The binder covers a surface formed by an exposed β-strand, a neighbouring helix and the nearby loops of a DUF1488 family protein from Alphaproteobacteria. Nothing here has been measured: the structures and all effects on binding are a model's predictions.

Target sequence: MDEFYFSVNIDANRTLCLAPLTDRRLAMAGQELADTSGYFLFEQHGEGDFAKVEILAHVVSEDAVSRLRSQFNMS

Starting minibinder, 87 residues: SPPPKTLIIPLVIVNVEDGEPPGEPPIPVELYTSVSAEDASVEAFTAKAMSVVDMLLDGFVPNEKLRKKLAKKYKKEIEKKIKKQLQ

At the start, the binder's second strand pairs with the backbone of target Leu56 and His58. Its first helix lies against target Leu56, Arg67 and Phe72, and a loop also reaches target Arg67. Each variant makes one or two swaps in the incumbent, the best binder so far, and is compared with it.

What do p.Pro28Glu in the second strand and p.Pro62Lys in a loop do together?

Prediction: The variant ranks better, and both swaps are carried forward. Pro28 only rests against target Val60, whereas Glu28 also makes backbone hydrogen bonds with target Val60 and Ser61. Proline lacks an amide hydrogen, so replacing it plausibly extends the strand pairing. Position 62 has no lasting contact before or after, but neither swap is tested alone.

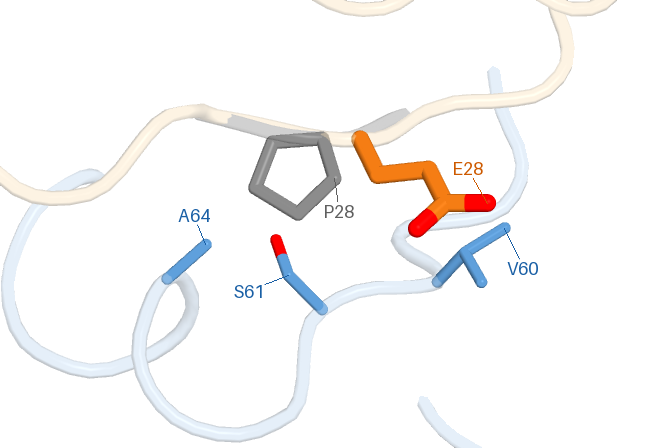
The p.Pro28Glu swap, with the old side chain gray, the new one orange, and target Val60, Ser61 and Ala64 blue. Here and below, any dashes link polar atoms that lie close in one sampled model; the text goes by what most predictions agree on, which may be fewer bonds.

How do p.Val29Ser and p.Ser34Ala fare in the second strand?

Prediction: They rank far worse, with no reliable bound arrangement. Val29 only skims the target strand, while Ser34 hydrogen-bonds to target Gln31. Losing that hydroxyl, or a valine well suited to strands, could be responsible.

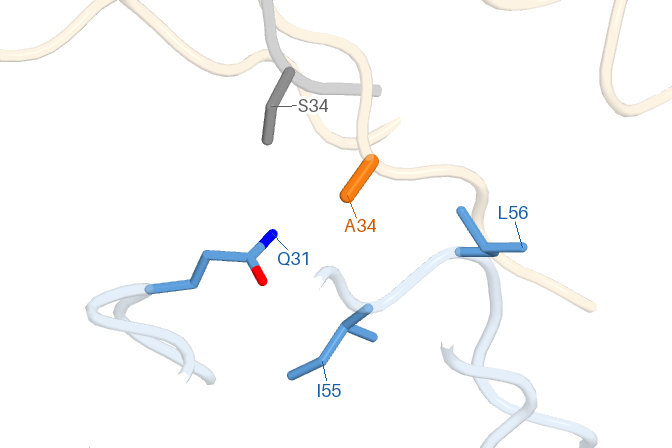
The p.Ser34Ala swap, overlaid on the earlier pose, with target Gln31, Ile55 and Leu56.

What follows from p.Glu24Arg, in the loop before that strand?

Prediction: Predicted affinity falls. In the incumbent, Glu24 just grazes target Arg67. Arg24 lies against it, bringing like charges together, and repulsion is a likely cost. The backbone hydrogen bond from binder Pro26 to target Arg67 also disappears.

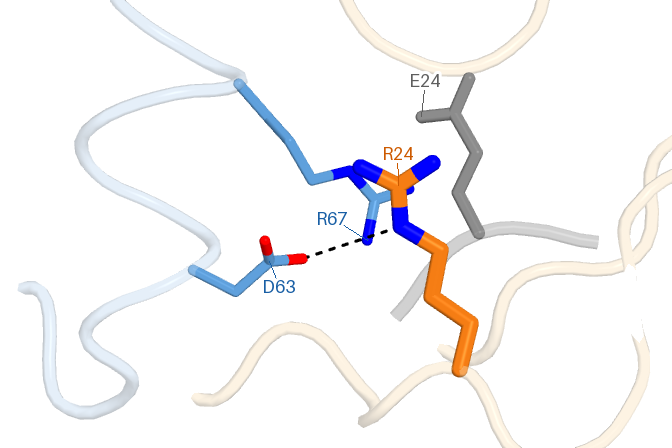
The p.Glu24Arg swap near target Asp63 and Arg67, with the old binder overlaid on the new pose.

What does p.Gly59His do in the first helix?

Prediction: It is predicted to impair binding. Gly59 hardly meets target Gln71, while histidine rests against target Gln71 and Phe72. Elsewhere, binder Pro26 and Glu28 lose backbone hydrogen bonds to target Arg67 and Ser61, respectively, suggesting that the added bulk shifts the binder.

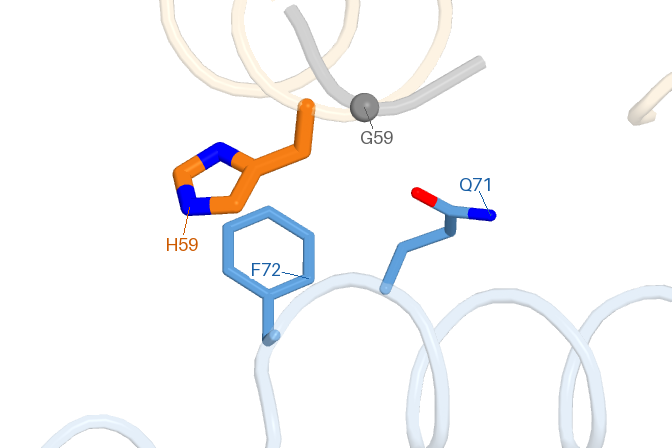
The p.Gly59His swap beside target Gln71 and Phe72.

And p.Leu31Glu in the second strand, with p.Leu56Lys in the first helix?

Prediction: This variant is predicted to bind far more weakly, and it cannot be placed with confidence. In the incumbent, binder Leu56 contacts target Phe72 and its backbone bonds to target Gln71, while Leu31 scarcely reaches the target. Charges in place of these leucines may disrupt the interface, the binder's fold, or both.

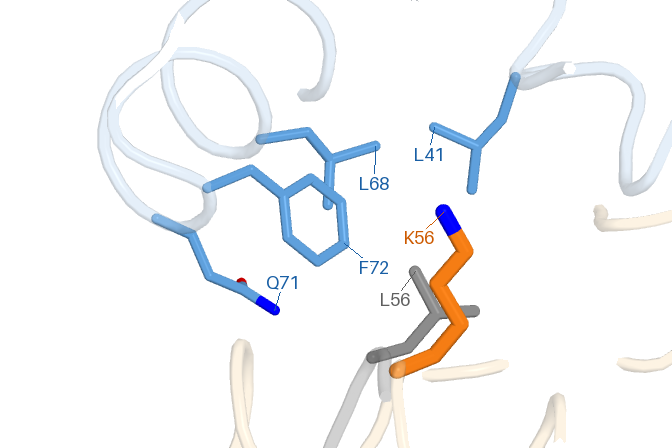
The p.Leu56Lys swap, overlaid on the earlier pose, with target Leu41, Leu68, Gln71 and Phe72.

How does p.Tyr32Ile, in the second strand, compare?

Prediction: It is predicted to improve binding and joins the incumbent. Isoleucine keeps the backbone pairing with target Leu56 and the contacts with target Leu33, Ile55 and Ala57, trading packing against target Phe40 for target Leu56. A compact, β-branched side chain favors strands and probably fits this hydrophobic patch better.

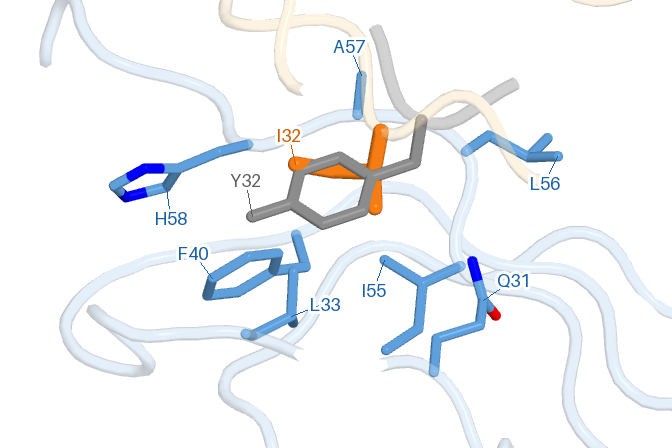
The p.Tyr32Ile swap among target Leu33, Phe40, Ile55, Leu56 and Ala57.

What comes of p.Ile8Val in the first strand, with p.Leu31Lys in the second?

Prediction: Predicted affinity falls sharply. Position 8 loses a faint contact with target Leu33, and position 31 remains marginal to the interface. Binder Glu28 loses its pairing with target Val60, but the contacts hardly explain so large a drop. The binder's own packing may suffer from either swap.

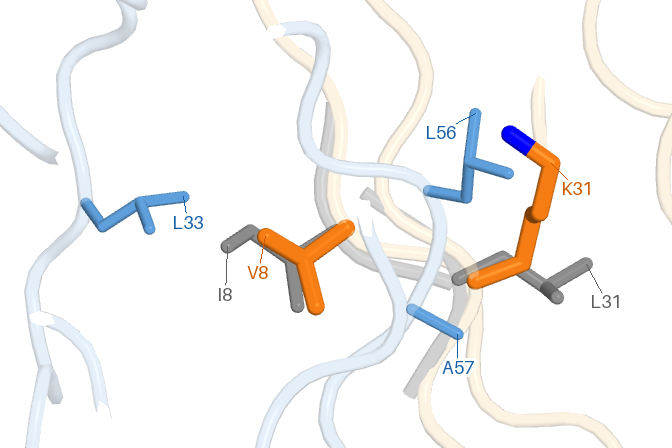
The p.Leu31Lys and p.Ile8Val swaps with target Leu33, Leu56 and Ala57.

What is the effect of the loop swap p.Pro25Lys?

Prediction: It is predicted to be harmless, but brings no gain and is not kept. Lysine retains the backbone hydrogen bond to target Arg67 and gives up proline's packing against it, which therefore seems dispensable.

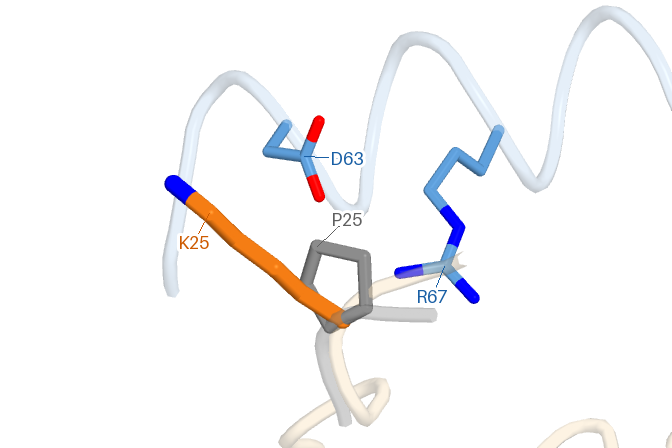
The p.Pro25Lys swap near target Asp63 and Arg67.

Where does a variant with p.Glu28Arg in the second strand and p.Phe60Leu in the first helix rank?

Prediction: It is about level with the incumbent, which stays. Arg28 keeps the pairing with target Val60 and adds backbone bonding to target Ser61. Leu60 loses phenylalanine's contact with target Arg67. The swaps may offset each other, or both may matter little.

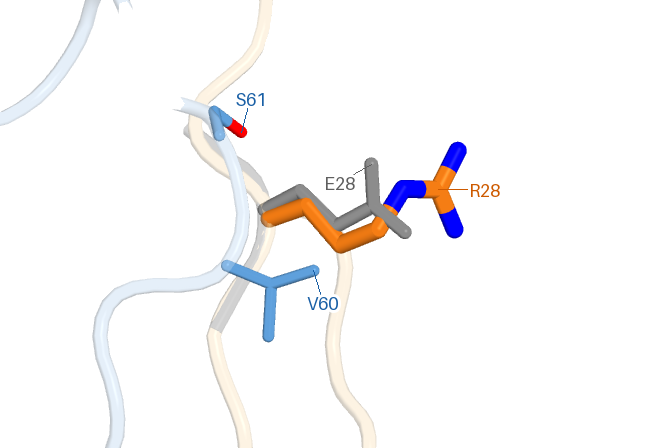
The p.Glu28Arg swap beside target Val60 and Ser61.

What about p.Thr6His in the first strand, with p.Val52Trp in the first helix?

Prediction: The pair is predicted to be very harmful. Position 6 stays at the fringe, near target Glu32. Trp52 keeps valine's contact with target Leu56 and reaches target Leu41, but binder Ile32 stops packing against target Leu56 and Glu28 unpairs from target Val60. The large ring may crowd the interface, though its effect is not isolated.

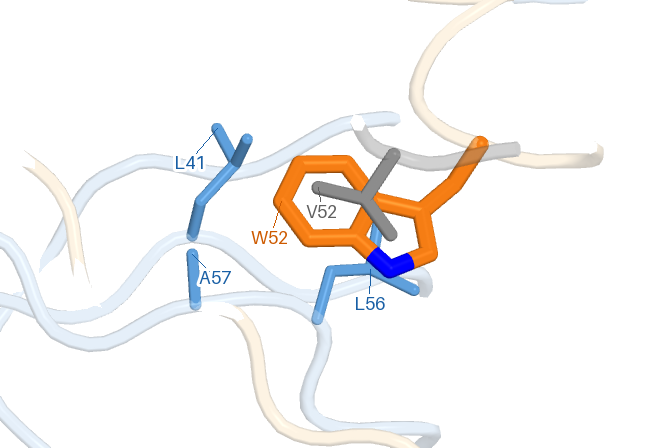
The p.Val52Trp swap with target Leu41, Leu56 and Ala57.

How does the binder respond to p.Glu30Tyr in the second strand, plus p.Phe60Gln?

Prediction: Predicted affinity is essentially unchanged, and neither swap is kept. Tyr30 preserves the backbone pairing with target His58 but loses glutamate's side-chain hydrogen bond to it. Position 60 exchanges contact with target Arg67 for a hydrogen bond to target Gln71, which may compensate.

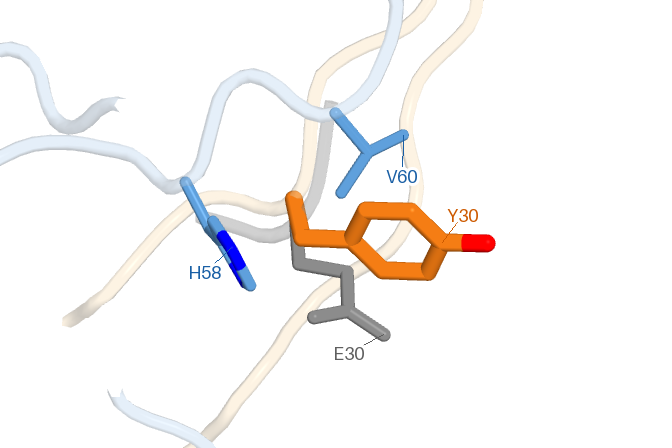
The p.Glu30Tyr swap beside target His58 and Val60.

What happens with p.Lys65Glu in the second helix?

Prediction: The variant ranks about the same, so the incumbent stands. Neither side chain makes a lasting contact with the target, which probably explains why the charge reversal is tolerated.

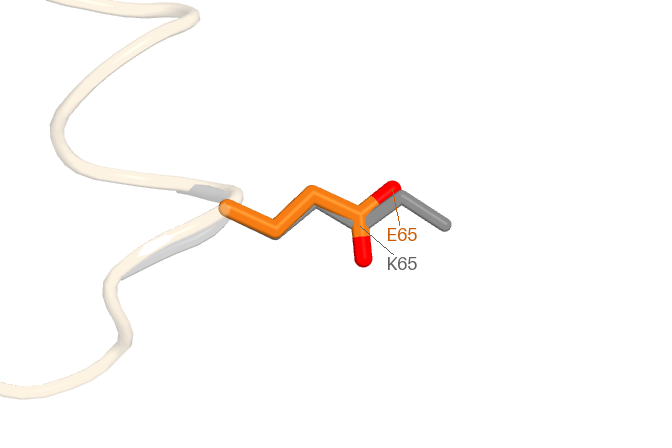
The p.Lys65Glu swap, with no target residue near enough to draw.

Suppose p.Glu28Tyr is combined with p.Phe60Leu?

Prediction: The combination is predicted to be neutral and is set aside. Tyr28 keeps the pairing with target Val60 and adds backbone bonding and packing with target Ser61, while Leu60 only brushes target Arg67 and Gln71. Very different side chains can apparently support backbone pairing at position 28.

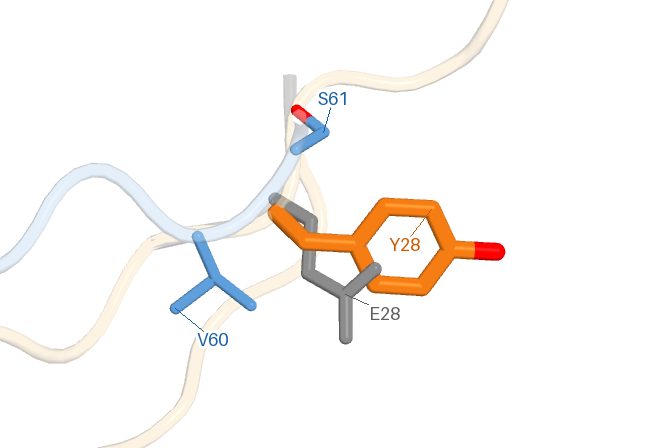
The p.Glu28Tyr swap next to target Val60 and Ser61.

What does p.Ile32Pro do to the second strand?

Prediction: The variant is predicted to bind more weakly. Proline still touches target Leu33, Ile55 and Ala57 and gains a backbone bond to target Gln31, but both pairing and packing with target Leu56 vanish. Its missing amide hydrogen is a likely cause, as it cannot serve as a donor to the neighbouring strand.

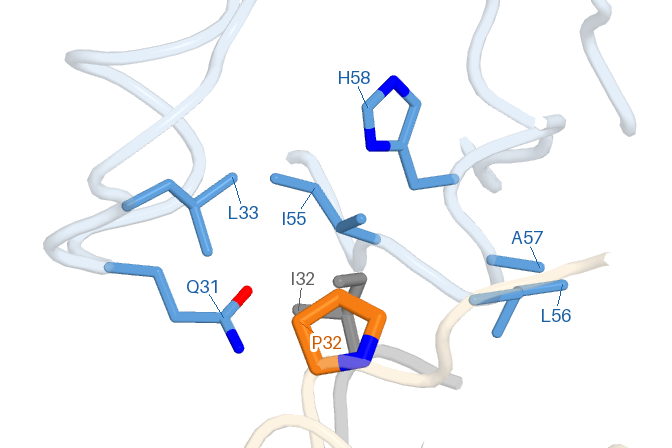
The p.Ile32Pro swap among target Gln31, Leu33, Ile55, Leu56 and Ala57.

How does p.Glu28Asp fare?

Prediction: This variant is predicted to bind more tightly and becomes the incumbent. Asp28 retains the pairing with target Val60, and its side chain now hydrogen-bonds to both the backbone and the side chain of target Ser61. Being one methylene shorter than glutamate seems to put the carboxylate where this target loop can hold it.

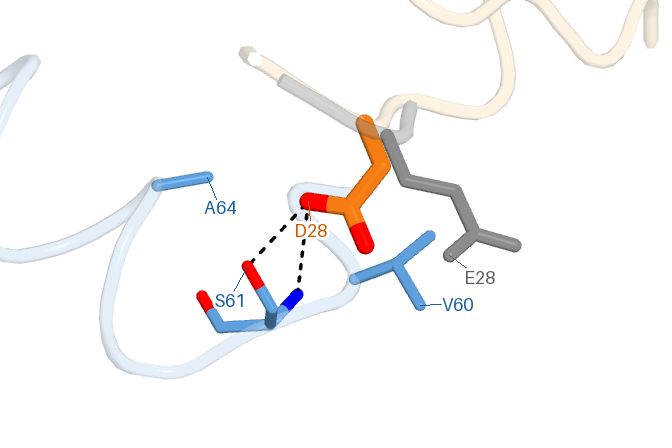
The p.Glu28Asp swap with target Val60, Ser61 and Ala64.

And p.Asp28Ser, at the same position?

Prediction: It ranks worse. Serine pairs through its backbone with target Val60 and Ser61, but loses aspartate's side-chain bonds to target Ser61. A small hydroxyl appears unable to stand in for the carboxylate.

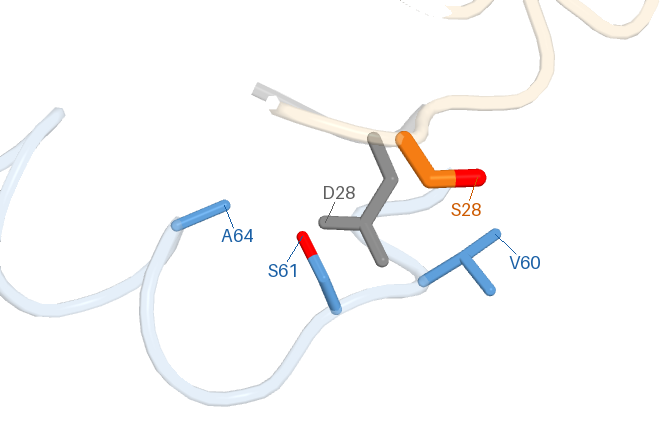
The p.Asp28Ser swap near target Val60, Ser61 and Ala64.

What does p.Asp28Asn change?

Prediction: It is predicted to be harmful. Asn28 loses the bonds to target Val60 and Ser61 and merely grazes target Ala64. Asparagine is nearly the same size as aspartate, so the benefit probably depends on the carboxylate as well as on length.

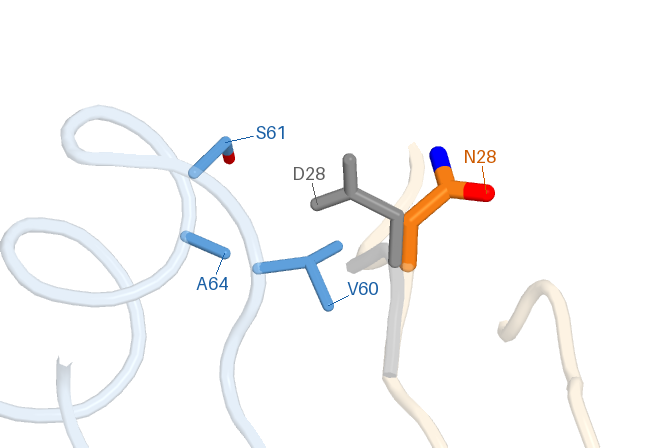
The p.Asp28Asn swap with target Val60, Ser61 and Ala64.

How does p.Ser34Thr, further along the second strand, compare?

Prediction: Predicted affinity holds about steady, and serine stays. Both residues touch and hydrogen-bond to target Gln31. Threonine preserves the hydroxyl, and its extra methyl group seems to add little.

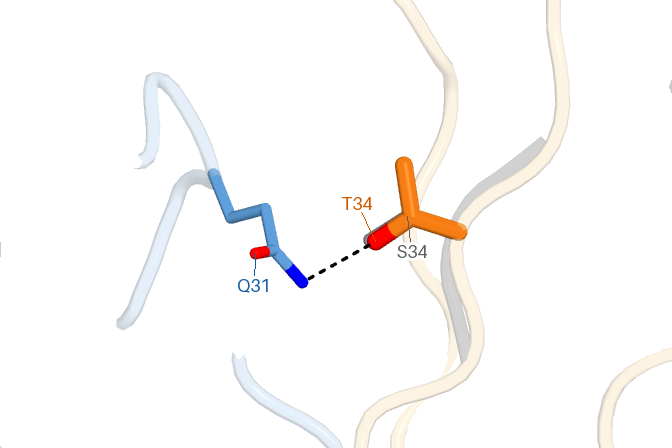
The p.Ser34Thr swap beside target Gln31.

What results from p.Glu30Leu in the same strand?

Prediction: It is predicted to impair binding. Leucine keeps the backbone pairing with target His58 and lies against target His58 and Val60, but cannot make glutamate's side-chain hydrogen bond. Binder Asp28 also loses its hold on target Ser61. That knock-on loss may matter, since the Tyr30 variant gives up the same bond to target His58 without ranking worse.

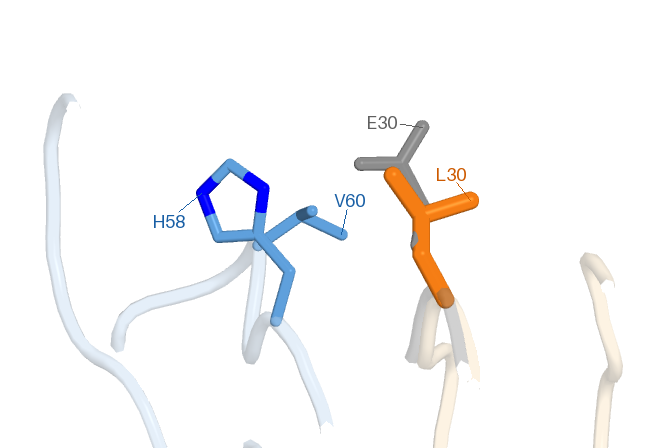
The p.Glu30Leu swap next to target His58 and Val60.

The best design overall carries p.Pro28Asp, p.Tyr32Ile and p.Pro62Lys. It ranks far better than the start, and its interface is modelled with confidence.

Final sequence: SPPPKTLIIPLVIVNVEDGEPPGEPPIDVELITSVSAEDASVEAFTAKAMSVVDMLLDGFVKNEKLRKKLAKKYKKEIEKKIKKQLQ

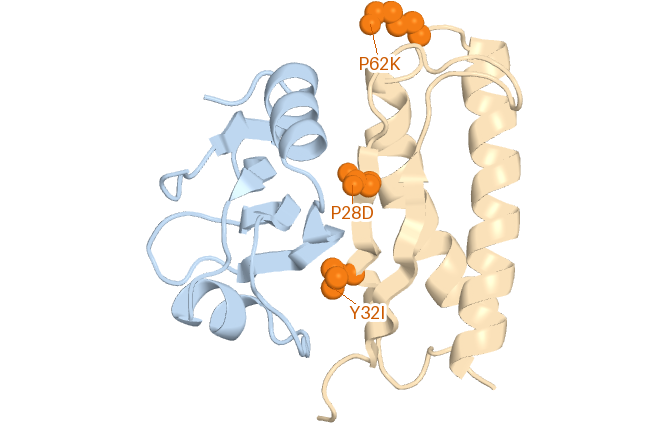
The whole final complex, with the target pale blue, the binder pale orange, and side chains that differ from the start as orange spheres.

What does this target want from a binder?

The predictions favor a strand that pairs with target Leu56, His58 and Val60 through binder positions 32, 30 and 28. They prefer isoleucine at 32 for the hydrophobic patch, aspartate at 28 for target Ser61, and glutamate over leucine at 30. Either serine or threonine at 34 supplies a hydroxyl for target Gln31.

Beside the strand, the best model sets hydrophobic binder residues Ile27, Val52, Met55 and Leu56 against the surface formed by target Leu56, Leu68 and Phe72. Salt bridges join binder Glu24 to target Arg67 and binder Lys48 to target Glu54. Binder positions 25, 60 and 65 appear tolerant of the swaps tried.

The predictions argue against proline in the pairing strand, arginine at 24 beside target Arg67, and histidine's bulk at 59. Charges at 31 or 56, tryptophan at 52, and serine at 29 with alanine at 34 also look risky, though that evidence comes only from paired swaps.